# Substitutions in a nanobody against a DUF2383 domain-containing protein

A leucine exposed on a helix, flanked by glutamines and acidic side chains, marks the site studied here. It belongs to the target, a DUF2383 domain-containing protein from an unclassified Variovorax.

Target sequence: MNNSQNQELHAVLKRFDPDTLVETVRELGEDWAKANSSASSLEETRKTLLAKLTREYMNNGLRSGAAGERAKSVSVSSAEQSALADERYEQHLDLMVQAREYSDITRVRYDMGKMRLELMRSQMATVRQEMSFSRFAT

Starting nanobody: EVQLVESGGGLVQPGGSLRLSCTASGMSTYPNIMGWYRQAPGNQRELAATISSLGKTNYADSVKGRFTISRDKNTVYLQMNSLKPEDTAVYYCHLLAYRPGRGTLDYWGQGTQVTVSS

Computed backbone of the complex, before any changes:
């Protein structure tokens, strides 16, 4: 291995710091996995919350200020309309939007980390190929 | 651990103004909604104003145009103008937050008294 090849290899290692880069990409992937799980959980529980609020309106004709008026004969459809207008339901939707946005951001960060890791692999492969040609030329 | 610290309550004459503040410590970057609920004697606790981490606001009809909620990171402010006797209540800072593995959780301050009396 000649001095030019050693300098090129050291330049690649300095540019990327492979141990730190690999650990960083792992952390970004875990951050995205947690953010996506949280967004999915909020999304998956939306209908459960709606069902609970609908049942609440059917059973009690609640006096919630945001839920609208009490129905005299409570149908499932009337109770569901009240539940959709309930502040608790609107707040859940707001949390869902926030969580999905954050999940998308963390996915972009992870994708950028993976791209940097692939760039490192490409530059290391180039150095290996040059080393192989140097041996044949010698 | 999440902690909510409220300030700014007191006694004021009708038509007067007060400004409430609440700071959340230990709060994560996860999605949340902060604001105030209020409870008058003999009544249920009710929403007064909320603001999400994205800046979306929500007001009870009874306070629209008189109250303004604002937010600087983990501190929320409620500017209460044109106060009426019916605004008399204990005002509780509220945080609605998602926690992984625990779901959506409510956190409450200890409450601050607002009294509007001539």
């Amino acid at each position: 291995m000649n001095n030019s090849q050693n300098q090129e290899l050291h330049a690649v290692l300095k540019r990327f710091d492979p141990d730190t880069l690999v650990e960083t990409v792992r952390e970004l992937g875990e951050d995205w996995a947690k953010a996506n799980s949280s967004a999915s959980s909020l999304e998956e529980t939306r209908k459960t919350l709606l069902a609970k609020l609908t049942r609440e309106y059917m059973n009690n004709g609640l006096r919630s200020g945001a839920a609208g008026e009490r129905a005299k004969s409570v149908s499932v459809s009337s109770a569901e309309q009240s539940a959709l207008a309930d502040e608790r339901y609107e707040q859940h939707l707001d949390l869902m939007v926030q969580a999905r946005e954050y999940s998308d951001i963390t996915r972009v960060r992870y994708d950028m980390g993976k791209m940097r890791l692939e760039l490192m692999r490409s530059q290391m492969a180039t150095v290996r190929q040059e080393m192989s040609f140097s041996r044949f030329a010698t | 651990e999440v902690q909510l610290v409220e300030s700014g309550g007191g006694l004021v004459q009708p038509g007067g103004s007060l400004r409430l503040s609440c700071t959340a410590s230990g709060m994560s970057t996860y999605p949340n909604i902060m604001g105030w609920y209020r409870q008058a004697p003999g009544n249920q606790r009710e929403l007064a104003a909320t603001i999400s981490s994205l800046g979306k606001t929500n007001y009870a009809d009874s306070v629209k145009g008189r109250f303004t909620i604002s937010r600087d990171k983990n501190t929320v402010y409620l500017q209460m103008n044109s106060l009426k006797p019916e605004d008399t209540a204990v005002y509780y800072c509220h945080l609605l937050a998602y926690r992984p593995g625990r779901g959506t959780l409510d956190y409450w301050g200890q409450g601050t008294q607002v009294t509007v009396s001539s």

Every structure and every effect on binding below is computed, not measured. Residues are numbered sequentially along each chain, without an antibody scheme.

Initially, the nanobody's Pro31 and Ile33 in CDR1 and Leu96 in CDR3 gather around that leucine, target Leu95. CDR2 lies against target Gln98, while the framework meets target Glu87 and Gln91. Each step alters the current lead, the best nanobody so far, and substitutions carry forward only when they improve on it.

## 1. Pro31Glu and Asn32Met

All told, the Pro31Glu and Asn32Met variant is predicted to bind much more weakly. In the current lead, Pro31 rests on target Leu95, Gln98 and Ala99, and Asn32 makes a backbone hydrogen bond to that glutamine. The variant cannot be placed reliably. Burying a carboxylate against leucine and alanine is a plausible cause, although the methionine may contribute.

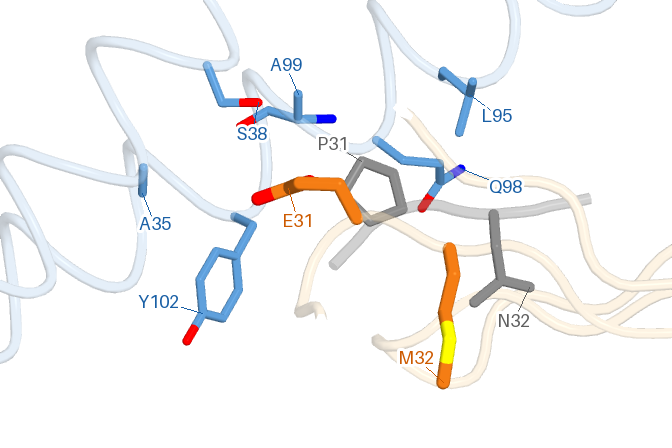
Pro31Glu and Asn32Met near target Leu95, Gln98 and Ala99, with old side chains gray, new ones orange and target residues blue. In every panel, a dashed line is a polar contact in that particular model; the text counts only contacts that most of the models share.

## 2. Tyr30Asn and Thr57Ile

Swapped into the current lead, Tyr30Asn and Thr57Ile boost predicted binding. Tyr30 in CDR1 lies against target Tyr102, which the smaller asparagine only grazes. Position 57 in CDR2 has no lasting target contact with either side chain. The contacts do not explain the gain, though the aromatic pairing appears dispensable. Both substitutions carry forward.

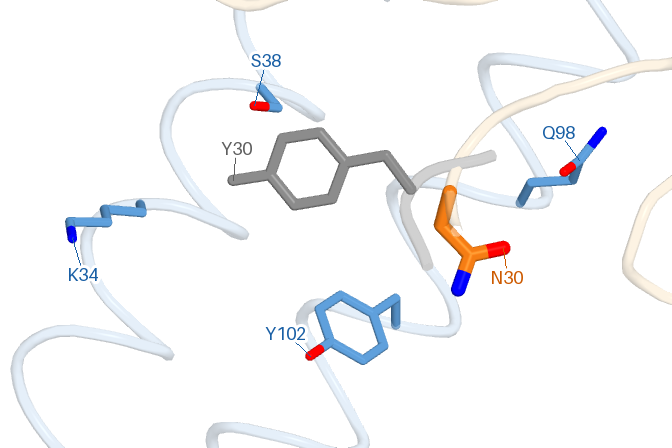
Tyr30Asn with target Lys34, Ser38, Gln98 and Tyr102.

## 3. Asn32Gly and Pro100Phe

What Asn32Gly and Pro100Phe do to modelled binding is reduce it sharply. Beforehand, Asn32 has its backbone bond to target Gln98, and Pro100 in CDR3 brushes target Ser38; afterwards, no dependable arrangement emerges. Glycine can still form backbone bonds but may loosen CDR1, an effect that cannot be separated from that of the bulky phenylalanine.

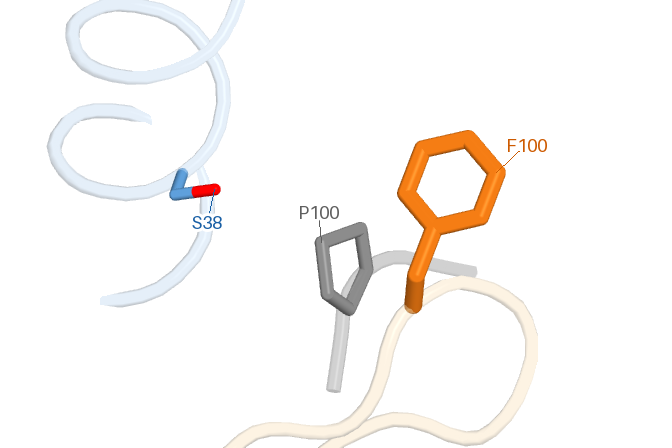
Pro100Phe near target Ser38, with the variant laid onto the earlier design's pose.

## 4. Pro31Ile

On balance, the Pro31Ile variant is expected to bind more strongly. Isoleucine keeps proline's contacts with target Leu95 and Ala99 while giving up the one with Gln98. Its branched hydrocarbon probably suits this small nonpolar patch better than the proline ring does. Made alone, the substitution earns the credit and joins the current lead.

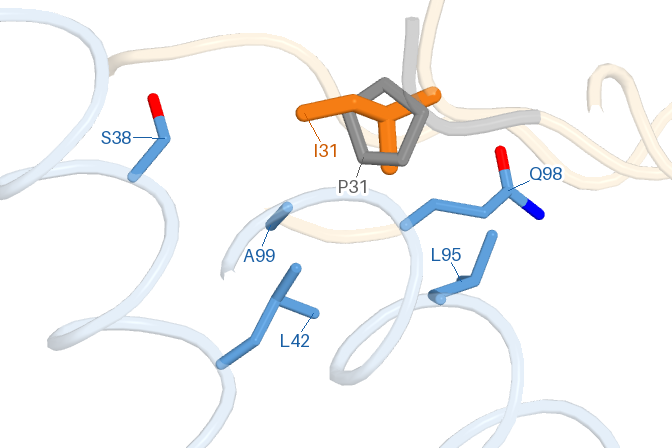
Pro31Ile beside target Leu95, Gln98 and Ala99.

## 5. Tyr98Arg and Pro100Gly

Introduced into the current lead, Tyr98Arg and Pro100Gly severely impair computed binding. Tyr98 in CDR3 lies across target Ser38 and Leu42 and hydrogen-bonds to Ser41. Arginine retains the packing but bonds to Ser38 instead. Gly100 makes no stable contact, and the nanobody's Ile31 slips from target Leu95 to Gln98. Losing the ring, making the loop more flexible, or both may unsettle the fit.

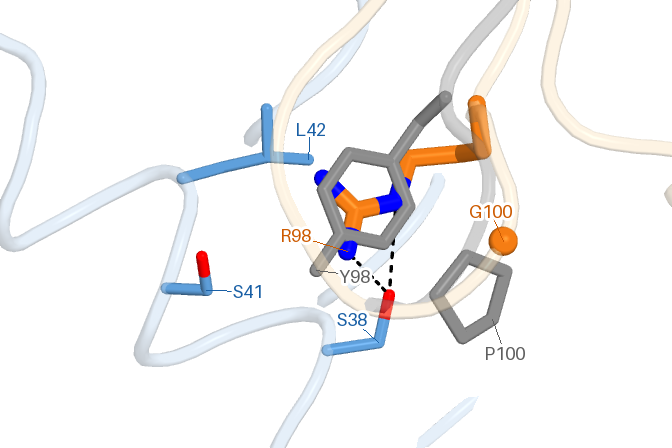
Tyr98Arg and Pro100Gly with target Ser38, Ser41 and Leu42.

## 6. Ser52Tyr and Tyr98Ser

The predicted effect of Ser52Tyr and Tyr98Ser is a large reduction in binding. In CDR2, Tyr52 presses against target Asp94 and Gln98, which serine hardly reaches, and hydrogen-bonds to the aspartate. The nanobody's Ser98 still meets target Leu42, but bonds to Ser38 in place of Ser41.

The whole nanobody shifts, bringing its Asn30 and Ile31 onto target Tyr102. Its Asn32 and Ser53 lose their bonds to target Gln98, and Ile33 leaves target Asp94. The new contacts apparently fail to repay those lost.

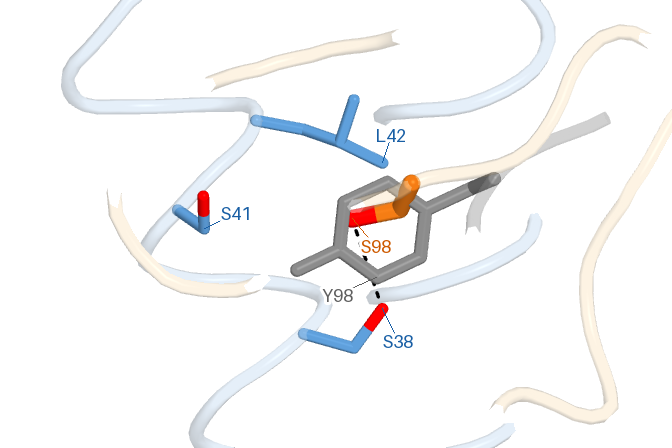
Tyr98Ser with target Ser38, Ser41 and Leu42.

## 7. Ile33Ser and Leu96Asn

Taken together, Ile33Ser and Leu96Asn give a variant modelled to bind far more weakly. Both original side chains cover target Gln91 and Leu95, with Ile33 also reaching target Asp94. The variant has no trustworthy placement, plausibly because smaller, polar residues strip the hydrophobic cover from the middle of the site.

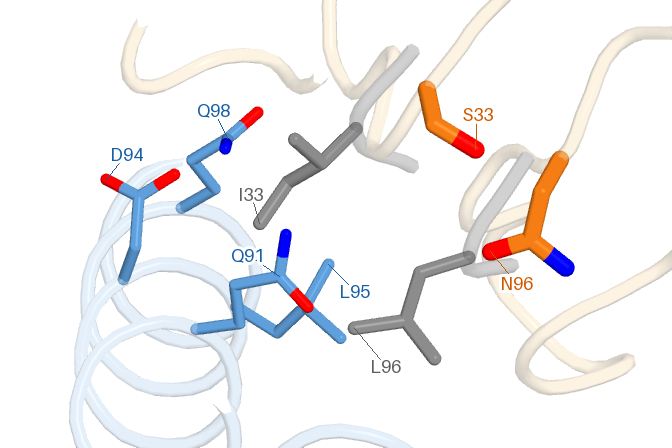
Ile33Ser and Leu96Asn with target Gln91, Asp94 and Leu95.

## 8. Ile31Trp and Ile33Gln

Placed in the current lead, Ile31Trp and Ile33Gln greatly impair predicted binding. The isoleucines both sit against target Leu95, and without them the docking becomes uncertain. Tryptophan may be too large for the patch by target Ala99, and glutamine too polar to replace Ile33; either could suffice.

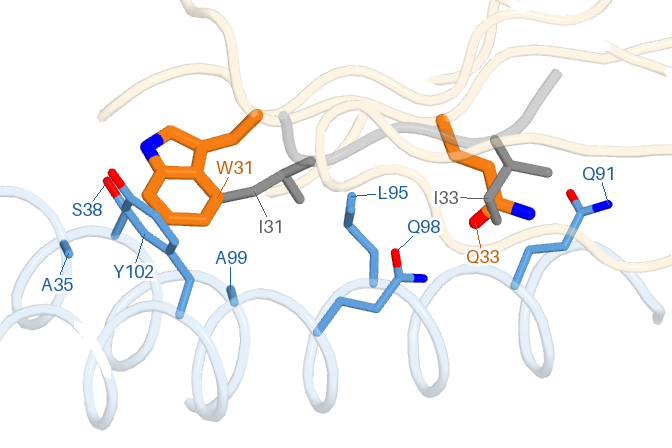
Ile31Trp and Ile33Gln with target Gln91, Leu95 and Ala99.

## 9. Asn32Ala and Leu96Ile

What Asn32Ala and Leu96Ile do to expected binding is reduce it. Ala32 preserves the backbone bond to target Gln98, which therefore does not require asparagine. Ile96 only skims target Gln91 and Leu95, where leucine fits closely, suggesting that branching nearer the backbone limits its reach. Elsewhere, the nanobody's Leu47 leaves target Glu87 and its Leu54 gains target Val97.

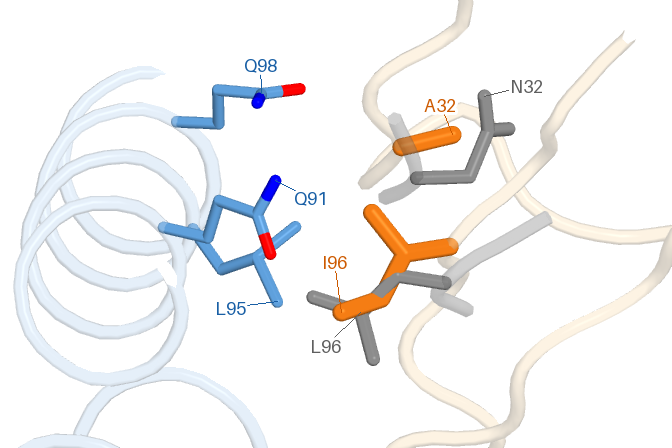
Leu96Ile and Asn32Ala with target Gln91, Leu95 and Gln98.

## 10. Leu54Lys and Leu96Val

All told, the Leu54Lys and Leu96Val variant is computed to bind much more weakly. Leu54 in CDR2 ordinarily leans on target Gln98 and Glu101. Lysine could in principle pair with that glutamate, yet no reliable complex results. Valine may be too short to fill Leu96's place on target Gln91 and Leu95, though neither substitution is tested alone.

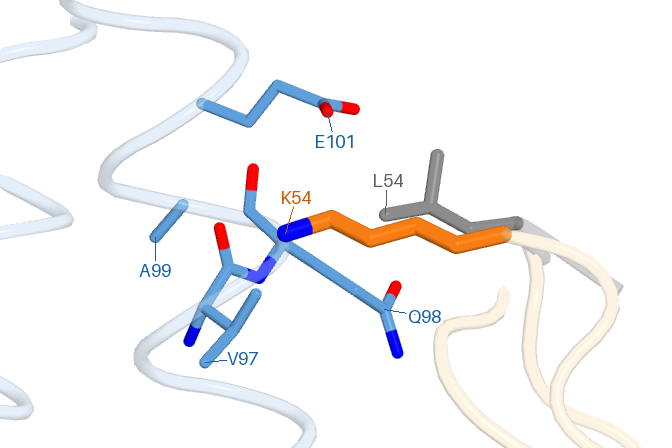
Leu54Lys near target Gln98 and Glu101, with the variant laid onto the earlier design's pose.

## 11. Ser53Thr and Leu96His

Swapped into the current lead, Ser53Thr and Leu96His do not appreciably alter predicted binding. Threonine keeps a hydroxyl and the CDR2 hydrogen bond to target Gln98. His96 stays against target Leu95 but loses Gln91, which suggests that covering the leucine is this position's more important role. Neither substitution is retained.

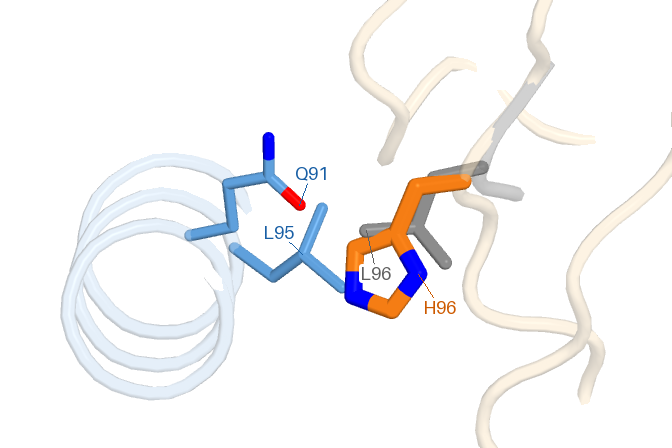
Leu96His beside target Gln91 and Leu95.

## 12. Ile31Arg and Tyr98Asn

The modelled effect of Ile31Arg and Tyr98Asn is a steep fall in binding. Arginine brings charge to where Ile31 meets target Leu95 and Ala99, while asparagine removes the ring that spans target Ser38, Ser41 and Leu42. The variant finds no convincing orientation, perhaps because separate anchors are disturbed at once.

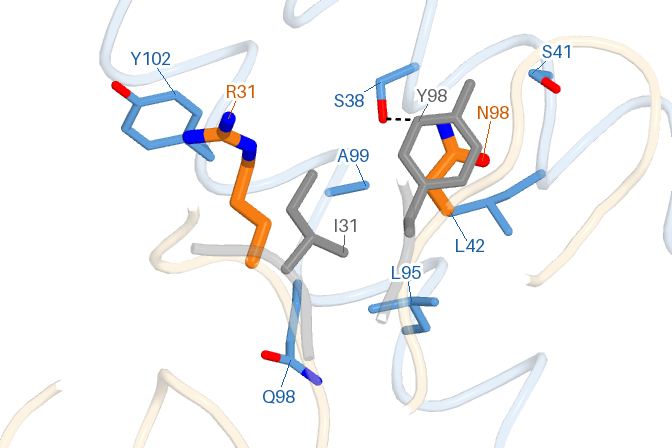
Tyr98Asn and Ile31Arg with target Ser41, Leu42, Leu95 and Ala99.

## 13. Ile33Glu and Ser52Lys

Overall, the Ile33Glu and Ser52Lys variant is expected to bind far more weakly. Its position on the target is unresolved, but glutamate in Ile33's place would face both the like charge of target Asp94 and the nonpolar Leu95. Lysine might also crowd target Asp94 and Gln98, which Ser52 touches only lightly.

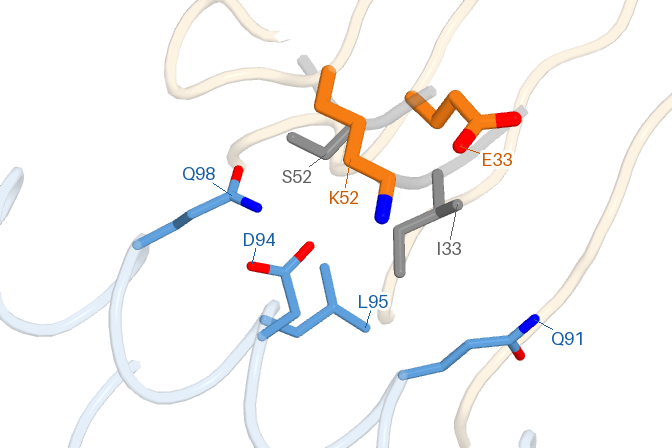
Ile33Glu and Ser52Lys with target Asp94, Leu95 and Gln98.

## 14. Ser53His

Introduced into the current lead, Ser53His leaves computed binding about the same. Serine's hydrogen bond to target Gln98 gives way to a glancing contact from histidine. That bond seems to contribute little, as is common where water can satisfy the same groups. Serine stays.

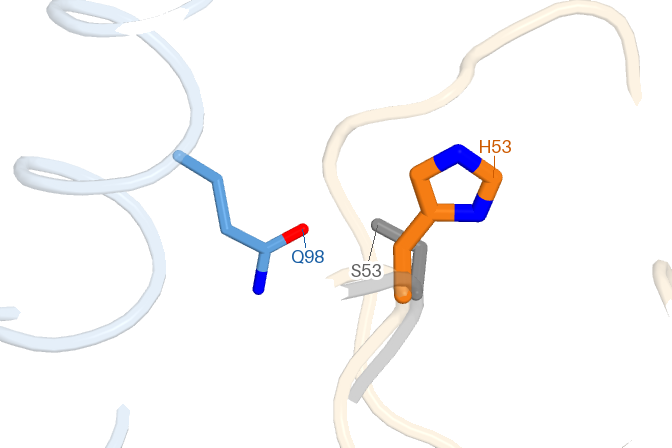
Ser53His beside target Gln98.

## 15. Lys56Tyr and Pro100Glu

What Lys56Tyr and Pro100Glu do to predicted binding is reduce it. Position 56 in CDR2 stays at the fringe of target Asp94, while Glu100 exchanges proline's faint contact with target Ser38 for packing against Lys34. Removing a positive charge near the aspartate may be costly, or glutamate may suit the loop poorly despite the neighbouring target lysine.

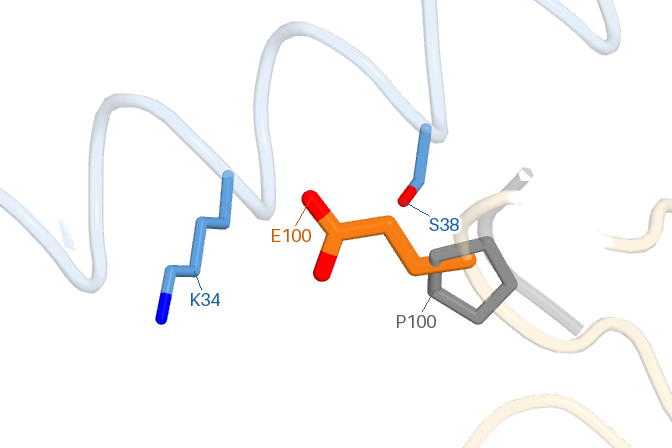
Pro100Glu with target Lys34 and Ser38.

## 16. Ser52Asn and Pro100Tyr

All told, the Ser52Asn and Pro100Tyr variant is predicted to bind more strongly. Asn52 turns serine's marginal contacts into packing on target Asp94 and Gln98, with a hydrogen bond to the aspartate. Tyr100 lies against target Lys34, whereas proline merely brushes Ser38.

An amide is a good donor to a carboxylate, and a ring can cover lysine's hydrocarbon stem, so either substitution may be responsible. Similar contacts accompany the losses in steps 6 and 15, suggesting that side-chain fit and the partner substitution also matter. Both carry forward.

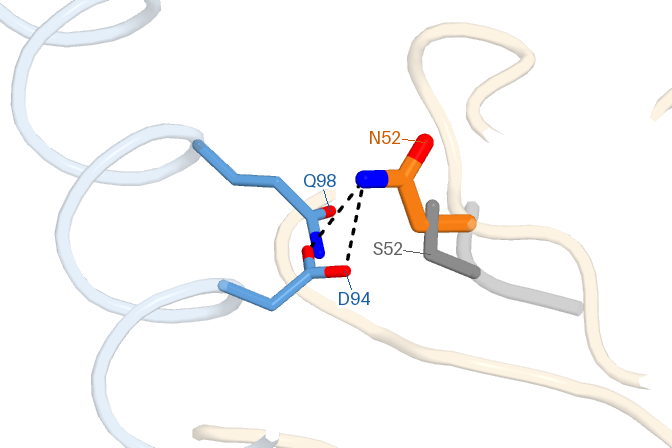
Ser52Asn beside target Asp94 and Gln98.

## 17. Ala97Val and Thr104Ile

Placed in the current lead, Ala97Val and Thr104Ile make essentially no difference to modelled binding. Both lie in CDR3, where position 97 remains without a persistent target contact. Ile104 settles onto target Leu42 and Leu95, which threonine scarcely reaches, but the added packing brings no evident benefit. Neither is kept.

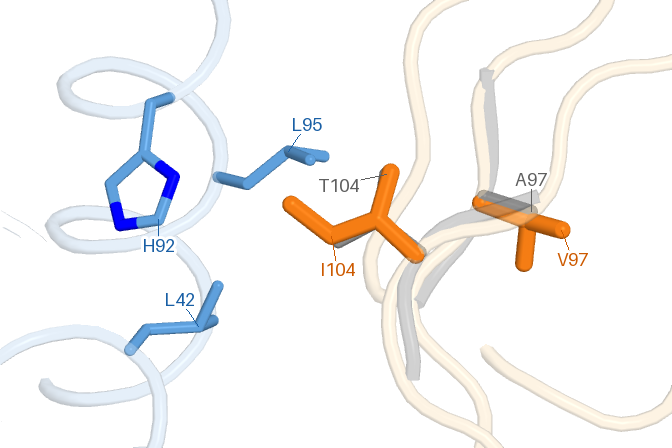
Thr104Ile and Ala97Val with target Leu42, His92 and Leu95.

## The final design and what the target wants

The best design is that of step 16, combining Tyr30Asn, Pro31Ile, Ser52Asn, Thr57Ile and Pro100Tyr. It is predicted to bind far better than the starting nanobody, through a confidently modelled interface.

Final nanobody: EVQLVESGGGLVQPGGSLRLSCTASGMSTNINIMGWYRQAPGNQRELAATINSLGKINYADSVKGRFTISRDKNTVYLQMNSLKPEDTAVYYCHLLAYRYGRGTLDYWGQGTQVTVSS

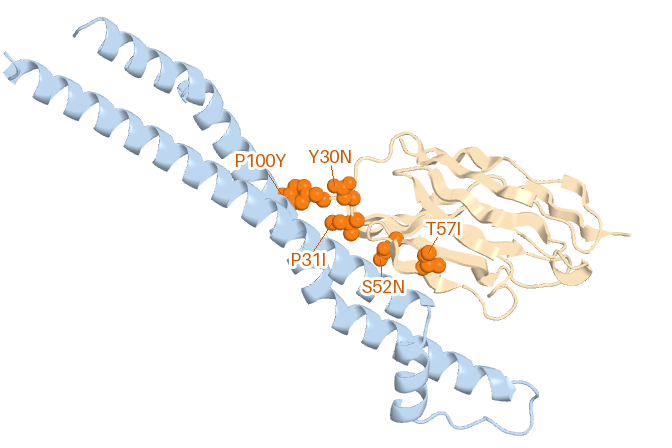
The final complex, with the target pale blue, the nanobody pale orange and side chains that differ from the start as orange spheres.

The predictions favor medium-sized hydrophobic side chains around target Leu95, supplied by the nanobody's Ile31, Ile33 and Leu96. Ile31 is the only gain isolated by a single substitution, and histidine appears tolerable at 96. They also favor keeping Tyr98 against target Ser38, Ser41 and Leu42.

Around this core, the preferred nanobody pairs a compact hydrogen-bond donor at 52, facing target Asp94, with a tyrosine at 100, against target Lys34. It keeps Asn32 and Leu54 on target Gln98, framework Tyr37 bonded to target Glu87 and Gln91, and Leu47 beside that glutamate. Nanobody positions 53, 97 and 104 accept the alternatives tried.

The changes to avoid are inferred from paired substitutions. In the nanobody, the predictions disfavor charge or great bulk at 31, polar or charged residues at 33, short or beta-branched residues at 96, and replacement of Asn32 or Tyr98.